# Mutating a nanobody against a CASTOR ACT domain-containing protein

An aspartate stands on a helix of our target, a CASTOR ACT domain-containing protein from Sporidiobolaceae. Threonines and a leucine share its helix, and nearby lie a proline-rich loop and a stretch of strand. This is the surface we are looking at as a nanobody is mutated, with each mutant compared against the best design so far, the baseline. All structures and effects on binding here are computed, and none has been tested by experiment.

The target sequence, which may be a single domain of the protein: MATLDLSNPALELSFLPTQLSVIQLAPSRAIPPKLVEAVTSAGPDDFVSITRCPDEISVILATTLLDELYPPTAKEQPVESLGPWVAVKVKGPMDLSLTGILHELSRPLKTASVPIFASSTWNTDYVLIEERHKGAGRAALEEAGWKFAA

The starting nanobody: QVQLVESGGGLVQAGGSLRLSCAASGRDFGNYIMGWFRQAPGKEREIVGAISPSGSTPYYADSVRGRVTISRDYAQNTVYLQMNSLKPEDTAVYYCAARRRTRPGYVDDPDAYDYWGQGTQVTVSS

The predicted pose of the binder on its target:
């Protein structure tokens, strides 16, 4: 008894082209100006997120930008770093009739033992999958009835 | 819980080229800086170069700059060291090493690397 119609065009999935990293910075740490610039000058295909919480600053950014900000020679590094990831975007827009999207997205990935990092925006959901699991993640979603853009 | 296996070593004449490979196994290798080190008989282990987790930002020691290229294939979980214009003084055992990017330390300090391969011998004859 599925509540979502996966033939709905708003539920079409796509991979964003840019490899992403998720990093943790200490809450008292200055945010590099180049990272701020990435947010303020981002193009339509960029994904950059900075979330400041009481105990951390969590950042999603392009892996190449991470390596530029923190090259192998850099003495200072993020507190934690995970990646690279690829982002699966739900096309959207979401309306009130589309319930349980994140649940139905995550279920086949859990069954396939594919770890995820979720990031929701006003208009849609993004699910980050480790790059090494891209193939398995795509296959699991397609087997569950999800469709990817060509 | 990371294992590193080097391959591609061997005997080569001076002026020749050689490509070393480092196959990595284990989780989460996209968070590691990968380094190549070498150790000649009677000498201490020294850096040859390193590469950022994405493969976009390399570092090369001055003694090899212009003659080597480090690249990384994330899909195959493999790091390469392309060496050109080889000299007899390049004769050494070459080691692949890995360190988390978040671990403090200098890129050229062997003690900053947590995981090491067993090494592959490169011998450059005149």
């Amino acid at each position: 008894m599925a509540t979502l119609d996966l033939s709905n065009p708003a539920l079409e999935l796509s991979f964003l082209p840019t490899q992403l990293s998720v990093i943790q910075l200490a809450p008292s740490r200055a945010i590099p100006p180049k990272l701020v610039e990435a947010v303020t000058s981002a193009g339509p295909d960029d994904f950059v997120s900075i979330t400041r919480c009481p105990d951390e600053i969590s950042v999603i950014l392009a892996t190449t930008l991470l390596d530029e900000l923190y090259p192998p020679t850099a003495k200072e590094q993020p507190v934690e770093s995970l990646g690279p990831w690829v982002a699966v975007k739900v096309k959207g827009p979401m309306d009130l009739s589309l319930t349980g999207i994140l649940h139905e997205l995550s279920r086949p990935l859990k069954t396939a033992s594919v770890p995820i990092f979720a990031s929701s925006t006003w208009n849609t959901d993004y699910v980050l999958i480790e790059e090494r699991h891209k193939g398995a993640g795509r296959a699991a979603l397609e087997e569950a009835g999800w469709k990817f853009a060509a | 819980q990371v294992q590193l296996v080097e391959s591609g070593g061997g005997l080569v004449q001076a002026g020749g080229s050689l490509r070393l490979s480092c196959a990595a196994s284990g989780r989460d290798f996209g968070n590691y800086i990968m380094g190549w080190f070498r150790q000649a008989p009677g000498k201490e282990r020294e850096i040859v170069g390193a590469i950022s987790p994405s493969g976009s930002t390399p570092y090369y020691a001055d003694s090899v700059r212009g003659r080597v290229t480090i690249s990384r294939d994330y899909a195959q979980n493999t790091v390469y060291l392309q060496m050109n214009s080889l000299k007899p003084e390049d004769t050494a055992v070459y080691y692949c090493a890995a360190r988390r990017r978040t671990r403090p330390g200098y890129v050229d300090d062997p003690d900053a690397y947590d995981y090491w391969g067993q090494g592959t011998q490169v011998t450059v004859s005149s």

Residues are numbered sequentially along each chain, without an antibody numbering scheme. At the outset, the calculation cannot place the nanobody on the target with confidence.

## P104S

We begin in CDR3 with P104S, which scores above the starting design. The nanobody now has a credible pose, yet the new serine makes no lasting contact with the target, so its contacts do not explain the gain. Proline restricts the backbone, and removing it may let the loop settle differently. This mutant becomes the baseline.

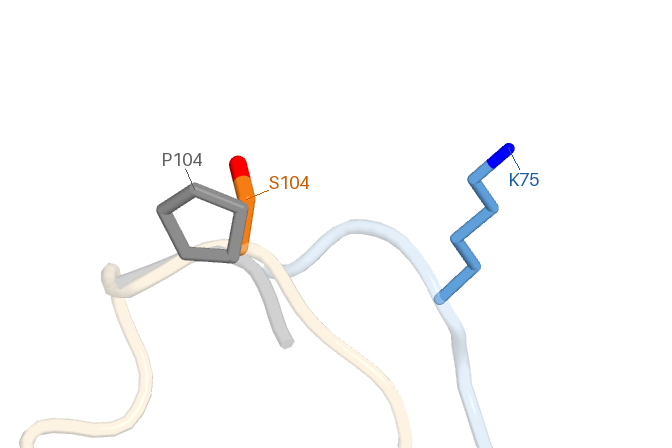
P104S is shown near target K75, with the old side chain in gray, the new one in orange and the target in blue. Only one of the repeated predictions is pictured each time, with dashes for its possible hydrogen bonds; the text counts only contacts that most of the models share.

## S54A

S54A, in CDR2, ranks far lower. In the baseline, S54 rests against target T63 and hydrogen bonds through both backbone and side chain to target D67, our helical aspartate. With alanine, the pose becomes uncertain. A hydroxyl is a good partner for a carboxylate, and this version of the interface seems to depend on it. We keep the serine.

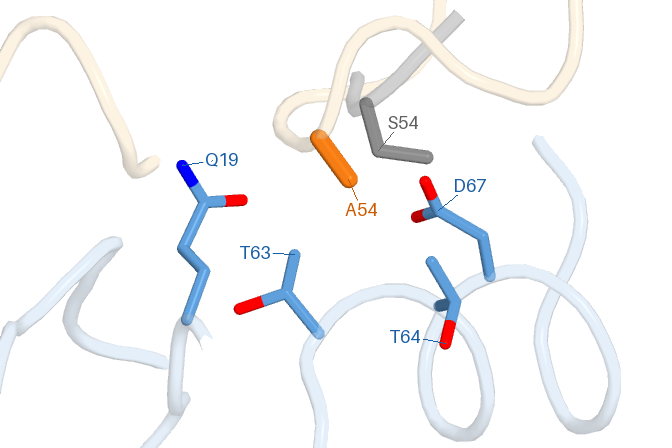
S54A is shown with target Q19, T63, T64 and D67.

## N31R

With N31R in CDR1, computed binding goes down sharply. N31 only grazes target S81, L82 and G83, so there is little direct contact to lose, yet the mutant cannot be placed reliably. The long, charged arginine may be hard to accommodate here. The baseline stands.

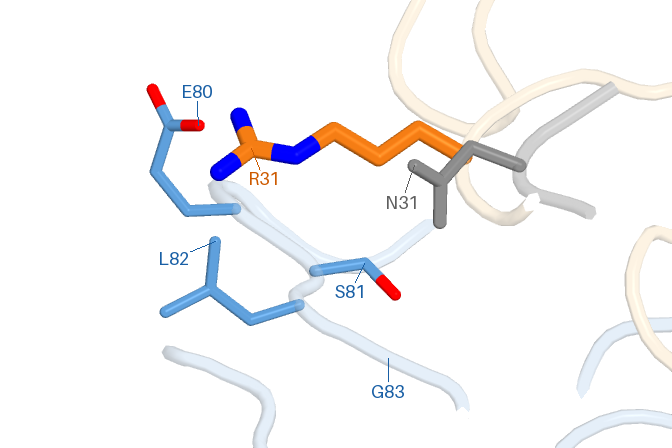
N31R is shown beside target E80, S81, L82 and G83.

## S52M, T57K and R99L

The next mutant combines S52M and T57K in CDR2 with R99L in CDR3, and it is strongly disfavored by the calculation. Beforehand, S52 hydrogen bonds to target D67 and lies against target P72, T57 leans on target P71 and P72, and R99 has no consistent contact. Afterward, there is no dependable pose. Losing a hydroxyl next to D67 is one possible cause, but we cannot separate the three mutations, and none is kept.

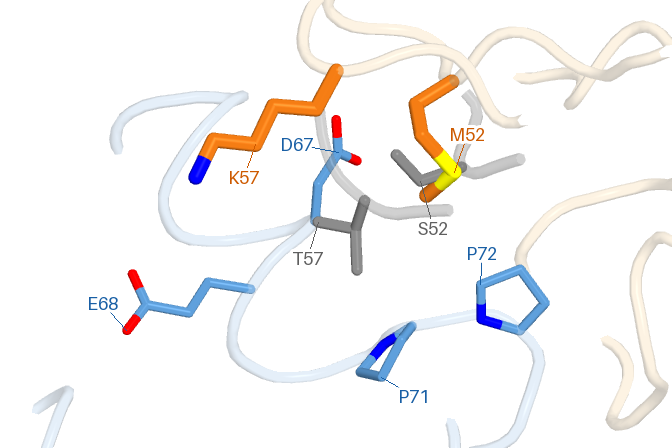
S52M and T57K are shown with target D67, E68, P71 and P72.

## N31Q

Back in CDR1, N31Q ranks higher than the baseline. Where asparagine only brushes the surface, glutamine settles against target S81 and L82, hydrogen bonding to S81 and to the backbone of target G83. It offers the same neutral amide on a side chain one methylene longer, which apparently brings those partners within reach. We carry Q31 forward.

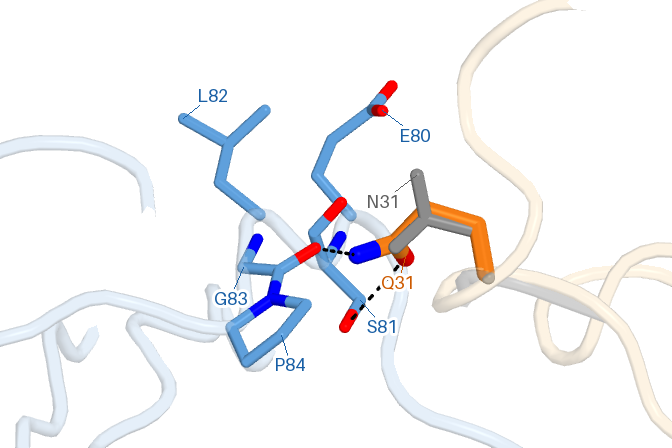
N31Q is shown along the target segment from E80 to P84.

## T57V

Computed binding goes up with T57V in CDR2. In the current baseline, threonine sits against target D67, P71 and P72. Valine keeps these contacts and adds target E68. The two side chains are nearly the same shape, but valine has a methyl in place of the hydroxyl, which probably suits the nonpolar proline rings better. V57 joins the baseline.

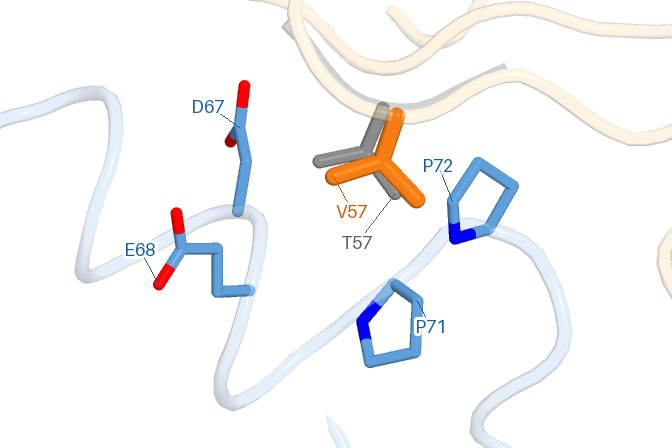
T57V is shown with target D67, E68, P71 and P72.

## P53V

P53V, also in CDR2, scores far below the baseline. Proline makes only glancing contact with target D67, and valine does much the same with target T63 and D67. So small a difference does not account for the drop, though the loop may need proline's rigidity in this setting. The mutation is set aside.

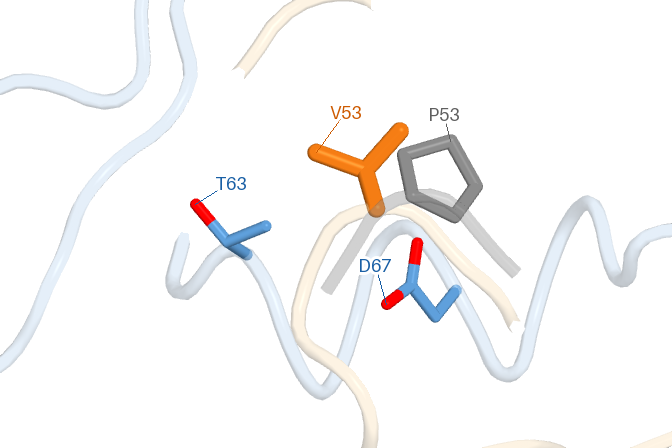
P53V is shown next to target T63 and D67.

## R101I

The calculation strongly disfavors R101I in CDR3. R101 lies along target L66 and S81, forms a salt bridge with target D67 and hydrogen bonds to the backbone of target Y70. Isoleucine's side chain can make neither polar interaction, and confidence in the pose is lost. Presumably nothing in this mutant makes up for them, and the baseline is unchanged.

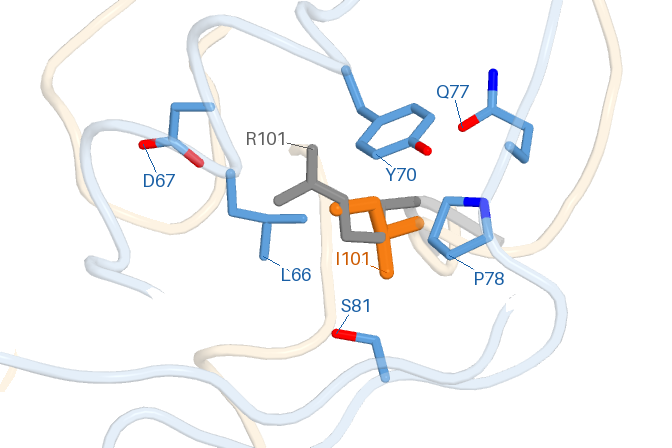
R101I is shown among target L66, D67, Y70 and S81.

## Y106R

Further along CDR3, Y106R ranks about level with the baseline. Tyrosine rests on target K75, while arginine finds no stable partner. Giving up that contact costs little, which suggests that it is peripheral. With nothing gained, Y106 stays.

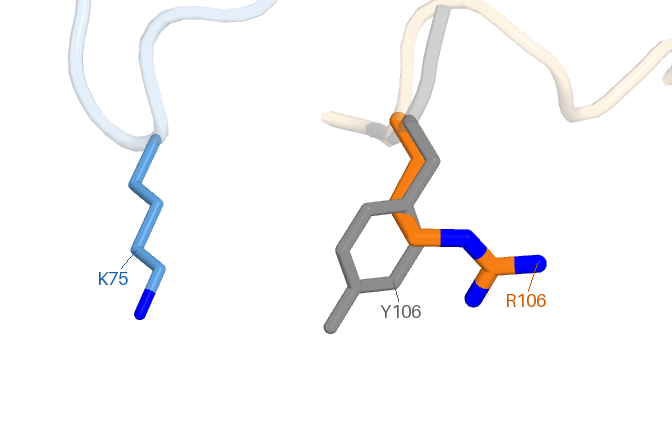
Y106R is shown with target K75.

## T102S

T102S, again in CDR3, scores below the baseline. Threonine fits against target V79 and E80, whereas serine only skims target Q77 and P78. The changes also spread: binder Q31 loses its contact with target L82 and its hydrogen bond to target G83, and binder R101 comes away from target S81. Threonine's methyl group may therefore help seat the nanobody along this whole strand. We retain T102.

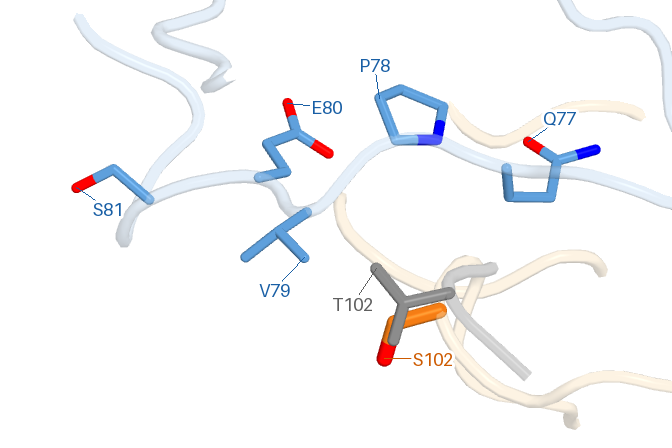
T102S is shown along the target segment from Q77 to S81.

## G55D

Computed binding falls steeply with G55D in CDR2. Glycine is in faint contact with target D67, and the aspartate mutant has no convincing placement. Repulsion between carboxylates could contribute, but the loop may simply need glycine's small size or backbone freedom. G55 remains.

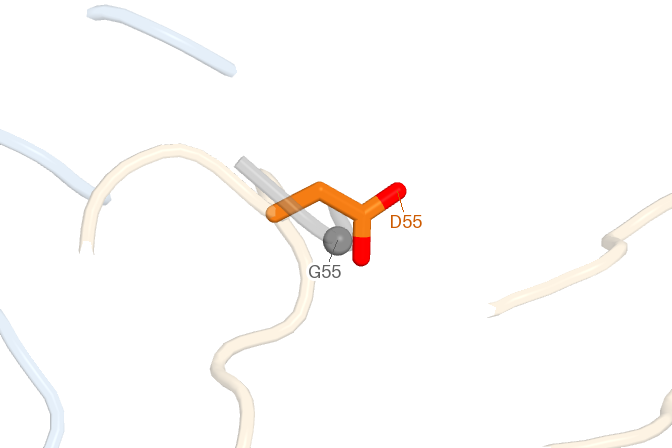
G55D is laid onto the baseline's pose, with no target residue close enough to be drawn.

## P53V, S54A and R101I

Now P53V, S54A and R101I come together, and the mutant ranks higher. V53 lies against target L66 and hydrogen bonds through its backbone to target D67, which proline only grazed. A54 gives up the side-chain bond to D67, keeps the backbone one, and nestles against target T63 and T64. I101 loses arginine's salt bridge and hydrogen bond, and sits against target L66 and Y70.

The surroundings adjust too. Binder Q31 gains a hydrogen bond to target S21 and trades its bond to target G83 for packing. Binder A50 reaches target P72, binder V57 leaves target E68, and binder D28 is no longer close to the like charge of target E130.

Recall that each of these mutations ranks far lower alone, with S54A tried on an earlier baseline. One reading is that they switch how D67 is held. Valine has the backbone NH that proline lacks, which may make the serine and arginine dispensable, while their removal may give valine room to settle. The gain belongs to the combination, and all three enter the baseline.

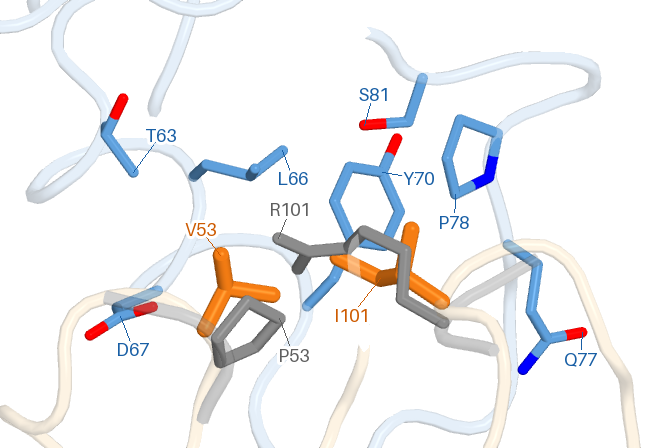
R101I and P53V are shown with target T63, L66, D67 and Y70.

## Q31R

On this baseline, Q31R in CDR1 is disfavored by the calculation. Glutamine hydrogen bonds to target S21 and S81 and contacts target L82 and G83. Arginine lies over S81 and L82 and bonds to the S81 backbone, but loses S21. Binder Y59 also parts from target P72, and binder D28 again approaches target E130. As with N31R, arginine seems a poorer fit than a neutral amide, so Q31 stays.

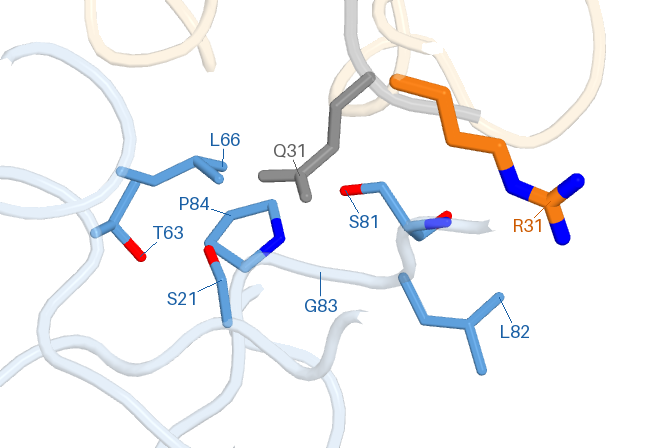
Q31R is shown with target S21, S81, L82 and G83.

## G55Y

G55Y in CDR2 ranks far below the baseline. By now the G55 backbone hydrogen bonds to target D67, and with tyrosine no trustworthy pose emerges. Since an acidic and an aromatic side chain both fare so poorly, a need for glycine's size or flexibility is a likelier explanation than charge alone. We keep glycine.

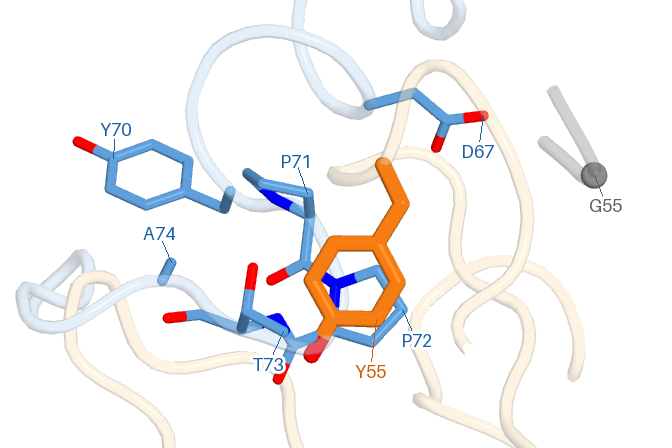
G55Y is laid onto the baseline's pose, near target D67 and the loop from Y70 to A74.

## Q31Y

With Q31Y in CDR1, computed binding goes down. Tyrosine hydrogen bonds to target S21 and T63 and spreads across target L66, S81, L82, G83 and P84. However, glutamine's hydrogen bond to S81 is gone, and binder V53 loses its contact with L66. The ring may gain its broader footprint at the expense of CDR2's fit, and the mutation is not kept.

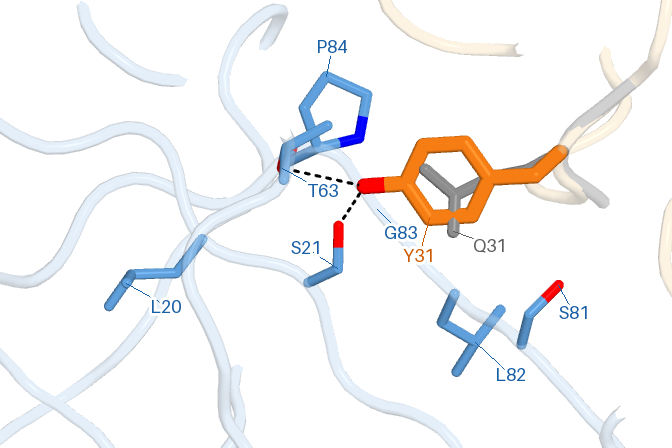
Q31Y is shown with target S21, T63 and the segment from S81 to P84.

## The design with N31Q, P53V, S54A, T57V, R101I and P104S

The best design overall carries these six mutations. It ranks far above the start, and its interface is predicted with confidence.

Its sequence: QVQLVESGGGLVQAGGSLRLSCAASGRDFGQYIMGWFRQAPGKEREIVGAISVAGSVPYYADSVRGRVTISRDYAQNTVYLQMNSLKPEDTAVYYCAARRITRSGYVDDPDAYDYWGQGTQVTVSS

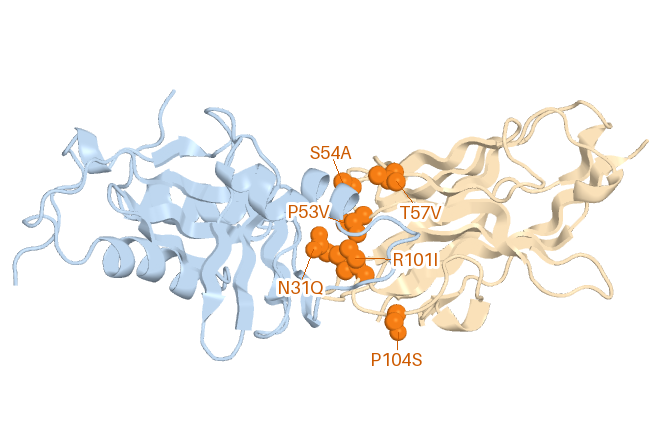
The whole final complex is shown with the target in pale blue, the binder in pale orange and the side chains that differ from the start as orange spheres.

So what does this target want from a binder? The predictions favor a CDR2 that surrounds target D67 with hydrogen bonds, from the backbone of binder positions 53 to 56 and the hydroxyls of S52 and S56. Around that polar center, they favor modestly sized nonpolar side chains: V53 and I101 on target L66, A54 on target T63 and T64, and V57 on target P71 and P72. Binder I33, A50, Y59 and V107 also gather around P72, and binder R99 hydrogen bonds to its backbone. On the strand side, the favored binder residues are glutamine at 31, a neutral amide that reaches target S21 and S81, and a branched threonine at 102. Serine is preferred to proline at 104, despite having no steady contact.

The predictions argue against replacing binder G55, putting arginine or tyrosine at 31, or trimming T102 to serine. They also favor treating binder positions 53, 54 and 101 as a set, because mutations there that sharply lower computed binding one at a time raise it when made together.